The target is a DUF5615 domain-containing protein from candidate division MSBL1.

Target sequence: MGKVKILADENVRREVVAILKNLEVNIEHVSEAGRRGLSDKKQLEYANKKGRAVLTHDADFTQISEKTENKGVIYVTKPVSAKREAKEVLDVVDSYEPKEIENLIIFVPQS

Starting nanobody, numbered sequentially along the chain: EVQLVESGGGLVQAGGFLRLSCELRGSTTNPNRMAWFRQAPGKEREFVAGMLGRTYYAEFVKGRFTISRDNAKSTVYLQMSSLKPEDTAIYFCARLVYAGVGSWEEAAKYWGRGTQVTVSS

Co-folded model of the target and the binder:
């Protein structure tokens, strides 16, 4: 009975990742994995290998995700504070099981 | 790709019961992100019930319908009870791809062809 695991794209602020780690969310930043600078397709392949949903600010990433099997995408649609972004991500982790989020693109903030 | 096949519609008297089924074909994915919509003649298609993390119901349902699933059969159901003539419509099953969007219809990408439900008074 696992929880959703996350790979944060390079444009996700370190503060967001730190907040989520303190809340015990299983999250890895692409810079921590040595994956900075890879194409969106390569980052998706890495996320899939590691069983991670992708947290991204990049609309182009969602277009690729519509065409390729994935472990879920959390798309941040507008700028919000790091605290708010982390809360939105936590709400997703608390609302979905890993199988439920597969191939789903979740737009945040939701309200 | 996903193909959705609805069944279980028909003619029923007011106060009656029906169970609609929607089978997912061409995918190994569980039927865990699904919704039912309906469209009466001359009206816009409207959300009835959905399953996306949790279950959701349109206000007009008022406890009369239940959405459920059977993962082994790759099937989602709409159990309808206390049917009223106002429930007469074509009922559509849909597969949800997006979440956190403005409407249930915007979340849906794949649609079935629909099944007719007719409730006589």
């Amino acid at each position: 009975m696992g929880k959703v695991k996350i790979l944060a794209d390079e444009n996700v602020r370190r503060e967001v990742v730190a907040i989520l780690k303190n809340l015990e969310v299983n999250i890895e930043h692409v810079s921590e994995a040595g994956r900075r600078g890879l194409s969106d397709k390569k980052q998706l392949e890495y996320a899939n290998k590691k069983g991670r949903a992708v947290l991204t600010h990049d609309a182009d990433f969602t277009q690729i995700s519509e065409k390729t099997e994935n472990k879920g995408v959390i798309y941040v649609t507008k700028p919000v504070s790091a605290k708010r972004e982390a809360k939105e991500v936590l709400d997703v982790v608390d609302s979905y099981e890993p199988k439920e989020i597969e191939n789903l693109i979740i737009f945040v903030p939701q309200s | 790709e996903v193909q959705l096949v609805e069944s279980g519609g028909g003619l029923v008297q007011a106060g009656g019961f029906l169970r609609l089924s929607c089978e997912l074909r061409g995918s190994t994915t569980n039927p865990n992100r699904m919704a039912w919509f309906r469209q009466a003649p001359g009206k816009e298609r409207e959300f009835v019930a959905g399953m996306l993390g949790r279950t959701y119901y349109a206000e007009f349902v008022k406890g009369r319908f239940t959405i459920s699933r059977d993962n082994a059969k790759s099937t989602v159901y709409l159990q309808m009870s206390s049917l009223k003539p106002e429930d007469t419509a074509i009922y559509f099953c849909a597969r949800l791809v997006y979440a956190g969007v403005g409407s249930w219809e915007e979340a849906a990408k794949y649609w079935g062809r629909g099944t007719q439900v007719t409730v006589s008074s």

All structures and effects on binding described here are computed, and none has been measured.

The first mutant carries p.Ala99Arg in the binder's CDR3 and ranks worse than the starting design. Neither sequence settles into a reliable position on the target, so there are no contacts to explain why the long, charged side chain does less well. Ala99 stays.

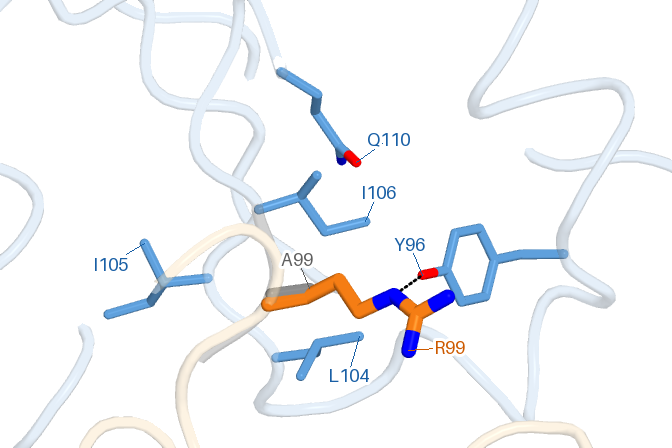
Binder mutation p.Ala99Arg near target Leu104, Ile105 and Ile106, with the old side chain in gray, the new one in orange and target residues in blue. Throughout, dashed lines are the polar contacts of just the one model drawn; the description keeps to bonds found in a majority of the models.

With p.Gly102Pro, also in CDR3, predicted affinity rises. The model now places the binder with confidence, although Pro102 itself makes no consistent contact with the target. Glycine allows many backbone conformations and proline very few, so the gain may come from a stiffer loop. This mutant becomes the best design so far.

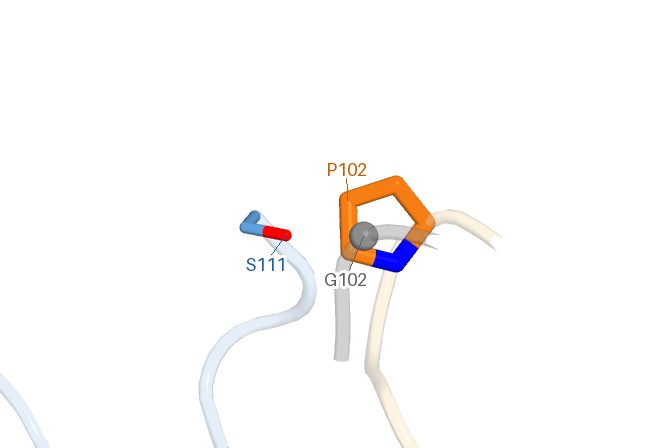
Binder mutation p.Gly102Pro beside target Ser111.

Nearby, p.Gly100Thr gives a poorer predicted binder. The binder's Gly100 only grazes target Phe107 and Gln110, and with threonine the placement becomes uncertain. A branched side chain may lack room here, or the loop may need a backbone shape that glycine adopts more easily.

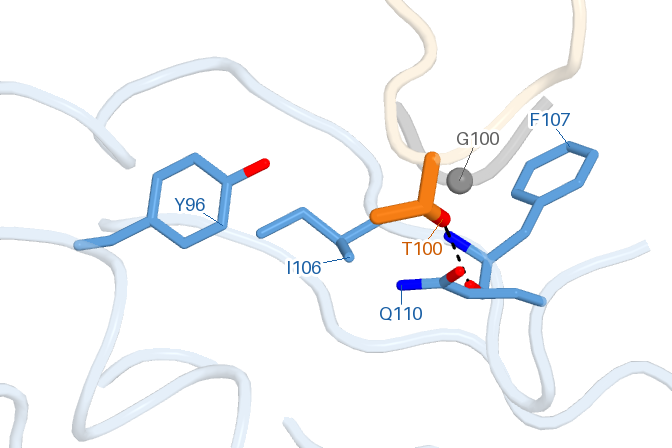
Binder mutation p.Gly100Thr with target Ile106, Phe107 and Gln110.

The mutant p.Pro102Tyr ranks worse than the best design so far. Proline has no persistent target contact to lose, yet replacing it leaves the complex poorly defined. Since glycine and tyrosine both fall short, proline's restraint on the backbone seems to matter more than size.

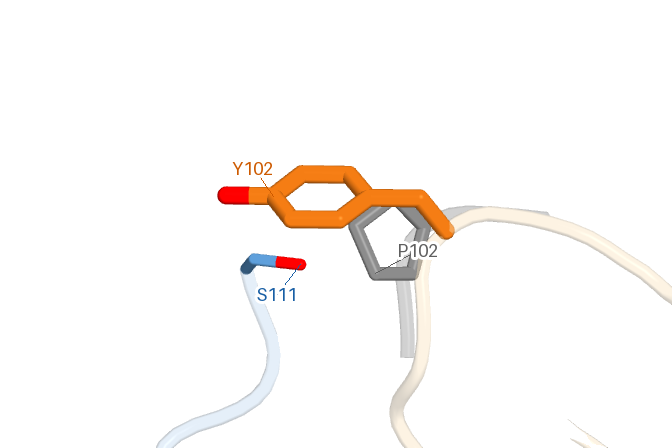
Binder mutation p.Pro102Tyr beside target Ser111.

In CDR3, p.Tyr98Trp is expected to hurt badly. The binder's Tyr98 hydrogen-bonds to Glu66 on a target helix, and lies against that residue and against Ile105 and Phe107 on a target strand. Tryptophan yields no trustworthy complex. It is still aromatic, but its larger ring system and differently placed hydrogen-bond donor probably suit this site poorly.

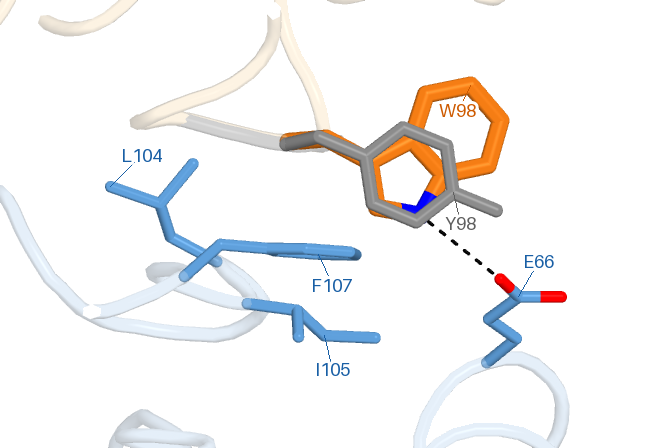
Binder mutation p.Tyr98Trp among target Glu66, Ile105 and Phe107.

Predicted affinity falls sharply with p.Tyr98Asn, and again the binder has no dependable placement. Asparagine can donate a hydrogen bond, but it is probably too short to reach target Glu66 as tyrosine does, and it has no ring to cover Ile105 and Phe107. Tyr98 stays.

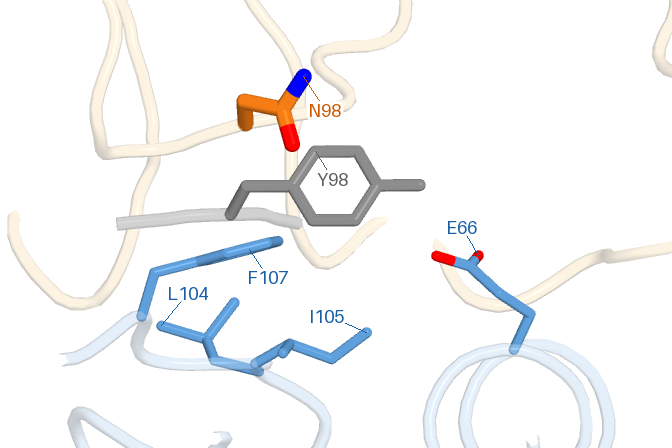
Binder mutation p.Tyr98Asn with target Glu66, Ile105 and Phe107.

One residue earlier, p.Val97Gln makes a far better predicted binder. Valine and glutamine form the same main-chain hydrogen bond with target Ile105. Elsewhere, binder Leu52 comes to rest against target Tyr96, while binder Lys109 loses its salt bridge to target Glu66. These shifts do not clearly explain so large a gain, though an unbranched polar side chain may suit the surroundings better. Gln97 joins Pro102 in the best design so far.

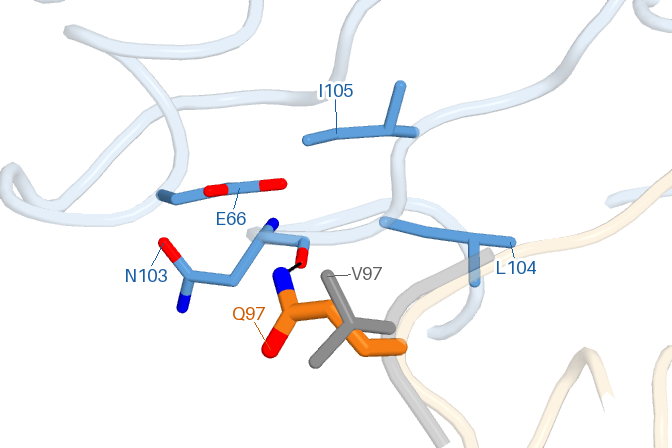
Binder mutation p.Val97Gln near target Glu66, Asn103 and Ile105.

The next mutant combines p.Gly53Ile in CDR2 with p.Gly100Asp in CDR3 and is far inferior by the score. Before the change, binder Gly53 brushes target Ser95, Tyr96 and Glu100, and binder Gly100 makes a main-chain hydrogen bond with target Ser111. Afterwards, no reliable arrangement is found. Either new side chain could crowd a close approach, and their effects cannot be separated.

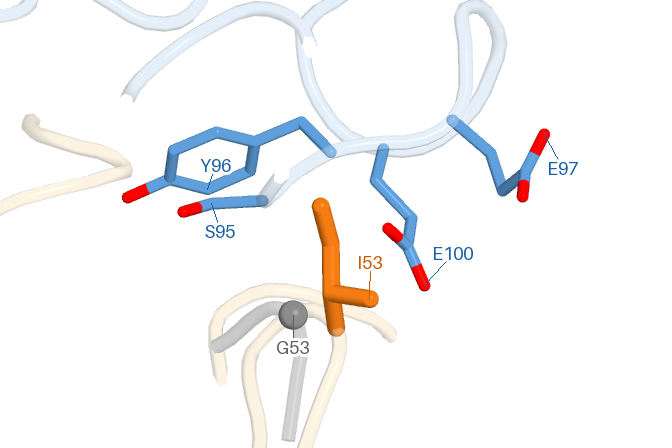
Binder mutation p.Gly53Ile, laid onto the earlier design's pose, near target Ser95, Tyr96 and Glu100.

The mutant p.Tyr98Ala ranks far worse. Cutting the side chain back to a methyl group removes the hydroxyl that bonds to target Glu66 and the ring that lies against Glu66 and Ile105, and the placement becomes doubtful. Together with tryptophan and asparagine, this suggests that the site needs tyrosine's particular shape and polar tip.

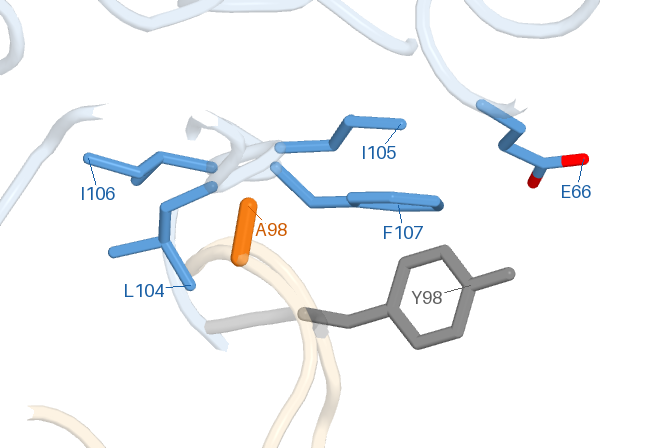
Binder mutation p.Tyr98Ala, laid onto the earlier design's pose, with target Glu66, Ile105 and Phe107.

In CDR1, p.Arg33Gln raises predicted affinity by a wide margin. The binder's Arg33 hydrogen-bonds to the backbone of target Glu102 and Asn103 and leans on Leu104. Gln33 keeps the Glu102 and Leu104 contacts, bonds to the backbone of Glu100 in place of Asn103, and also packs against Glu100. Binder Asn30 gains a hydrogen bond to the backbone of target Lys99. The shorter, neutral side chain may let CDR1 settle more snugly against the end of this target helix. Gln33 is carried forward.

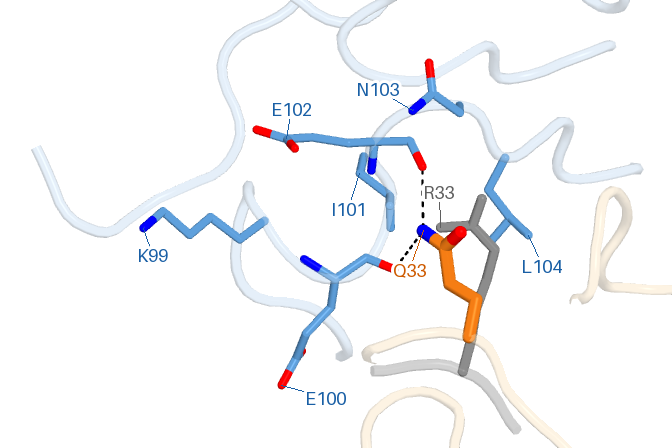
Binder mutation p.Arg33Gln against the target stretch from Lys99 to Leu104.

Together, p.Thr28Ser in CDR1 and p.Gly53Arg in CDR2 give a much poorer predicted binder. Both new residues make contacts: Ser28 hydrogen-bonds to target Asn103, where threonine had no regular partner, and Arg53 presses on target Ser95 and Tyr96, where glycine only skimmed Tyr96 and Glu100. However, binder Asn30 loses its bond to target Lys99, binder Gln33 its packing on target Glu100, and binder Gly100 its bond to target Ser111. New local contacts can evidently come at a cost across the interface, though neither mutation can be blamed alone.

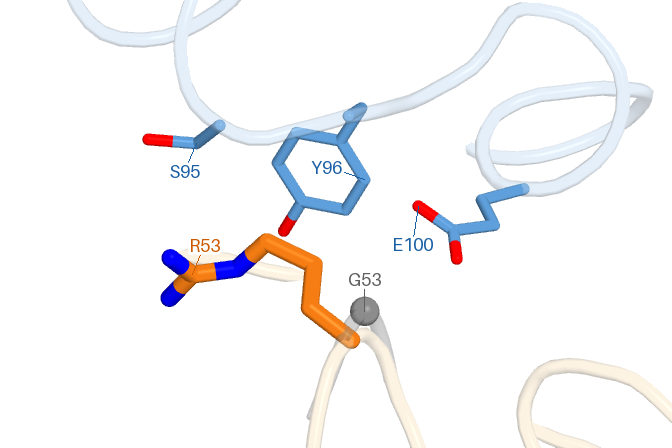
Binder mutation p.Gly53Arg with target Ser95, Tyr96 and Glu100.

The conservative CDR2 mutation p.Arg54Lys leaves the ranking about the same. Neither positively charged side chain engages the target consistently, which fits the neutral result. The bond from binder Asn30 to the backbone of target Lys99 disappears at little apparent cost. The best design so far keeps Arg54.

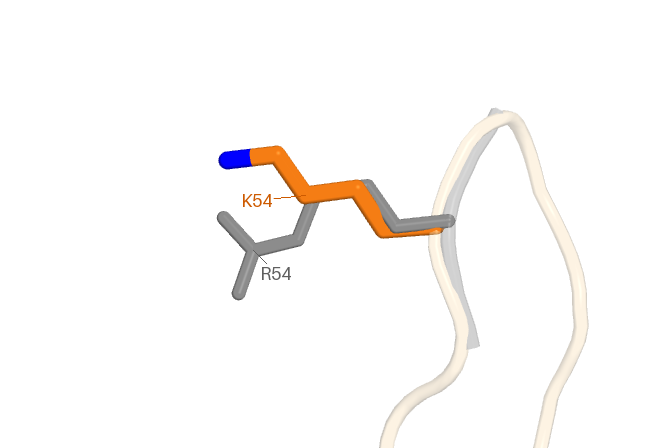
Binder mutation p.Arg54Lys, with no target residue close enough to be drawn.

Back in CDR3, p.Ala99Tyr is expected to hurt greatly. The binder's Ala99 forms main-chain hydrogen bonds with target Ile105 and Phe107, much as neighboring strands pair in a sheet, and nestles against Leu104 and Ile106. Tyrosine leaves no convincing complex. Since arginine also ranks worse here, a likely reason is that large side chains keep the two backbones apart.

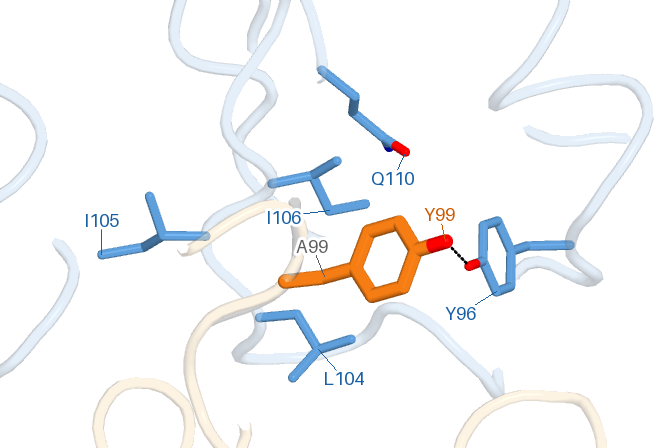
Binder mutation p.Ala99Tyr beside target Leu104, Ile105 and Ile106.

Tried again, now alongside Gln97 and Gln33, p.Tyr98Trp ranks far worse. Tyrosine still bonds to target Glu66 and packs against Glu66, Ile105 and Phe107, whereas tryptophan again leaves the binder's position unresolved. The gains made elsewhere do not make this site more tolerant of the larger ring.

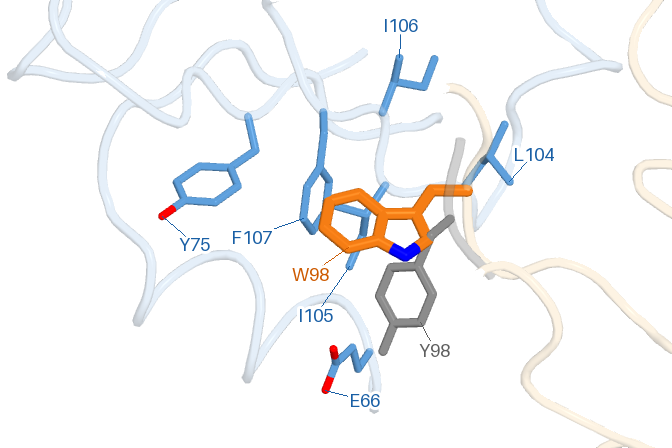
Binder mutation p.Tyr98Trp, laid onto the earlier design's pose, among target Glu66, Tyr75, Ile105 and Phe107.

A mutant pairing p.Asn30Glu in CDR1 with p.Gln97Lys in CDR3 is superior by the score. Binder Glu30 forms a salt bridge with target Lys99, replacing asparagine's hydrogen bond to that residue's backbone. Binder Lys97 repeats what Gln97 does by this stage: it packs against target Glu66, bonds to the backbone of Asn103 and keeps the main-chain bond with Ile105. Binder Gln33 stops packing on target Glu100. The salt bridge could help, as could a positive charge near Glu66, but neither mutation is tested alone. Both enter the best design so far.

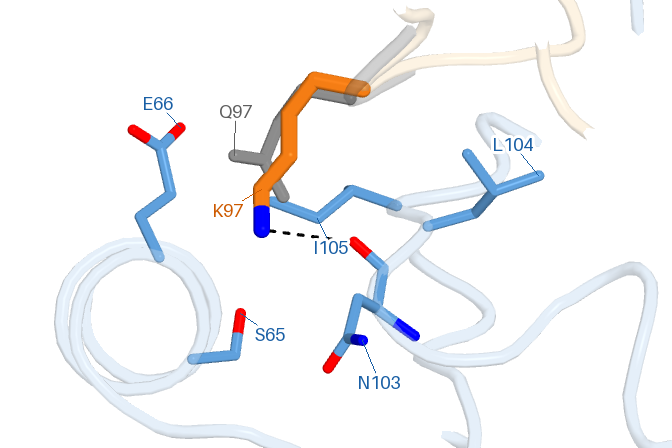
Binder mutation p.Gln97Lys near target Glu66, Asn103 and Ile105.

With p.Asn32Leu in CDR1 and p.Lys97Asp in CDR3, predicted affinity drops steeply, and the model no longer positions the binder reliably. The binder's Asn32 hydrogen-bonds to the backbone of target Lys99, which a leucine side chain cannot do. Aspartate is shorter than Lys97, so it may not reach the backbone of target Asn103, and it brings a negative charge toward target Glu66. Either change could account for the loss, and neither is kept.

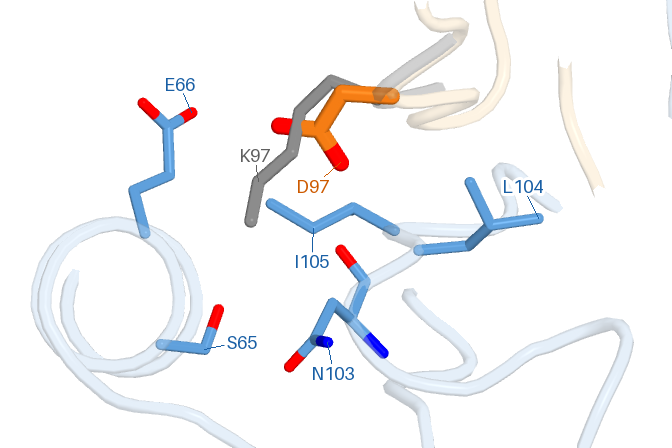
Binder mutation p.Lys97Asp, laid onto the earlier design's pose, near target Glu66, Asn103 and Ile105.

The best design overall carries p.Asn30Glu, p.Arg33Gln, p.Val97Lys and p.Gly102Pro. It ranks far better than the starting nanobody, and its interface is predicted with confidence.

Final sequence: EVQLVESGGGLVQAGGFLRLSCELRGSTTEPNQMAWFRQAPGKEREFVAGMLGRTYYAEFVKGRFTISRDNAKSTVYLQMSSLKPEDTAIYFCARLKYAGVPSWEEAAKYWGRGTQVTVSS

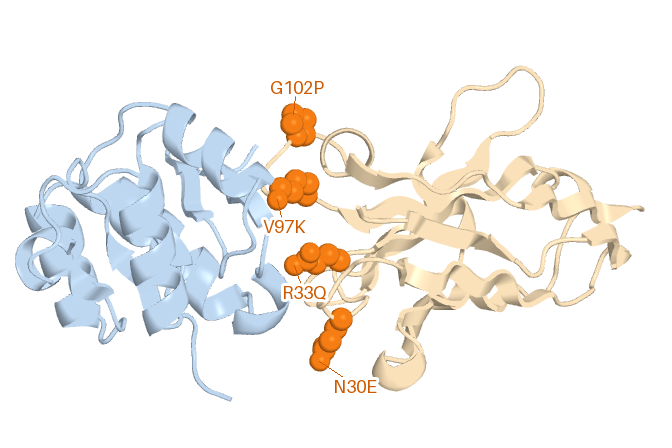
The whole final complex, with the target in pale blue, the binder in pale orange and the side chains that differ from the start as orange spheres.

The predictions favor a binder whose CDR3 pairs with the target strand from Leu104 to Phe107. Binder residues 97 and 99 supply the main-chain bonds to that strand, and Gly100 adds one to target Ser111. Position 97 does best with a long side chain with a polar end, glutamine or lysine. Position 98 favors tyrosine, which bonds to target Glu66 while covering Ile105 and Phe107. Small residues suit positions 99 and 100, and proline suits 102, where it ends up against target Ser111. Binder Val101 on target Phe107 and the salt bridge from binder Lys109 to target Glu66 also feature in the final model, though neither is probed by mutation.

In CDR1, the predictions favor polar side chains facing target Lys99 to Glu102: glutamine at 33 and, on less direct evidence, asparagine at 32 for backbone hydrogen bonds and glutamate at 30 for a salt bridge. Binder Thr28 also bonds to target Glu69, and Leu52 in CDR2 packs against target Tyr96 and Leu104.

The predictions argue against tryptophan, asparagine or alanine at binder position 98, large residues at 99, threonine at 100, and glycine or tyrosine at 102. Bulk at 53, serine at 28, leucine at 32 and aspartate at 97 or 100 are also suspect, but each appears only in a double mutant.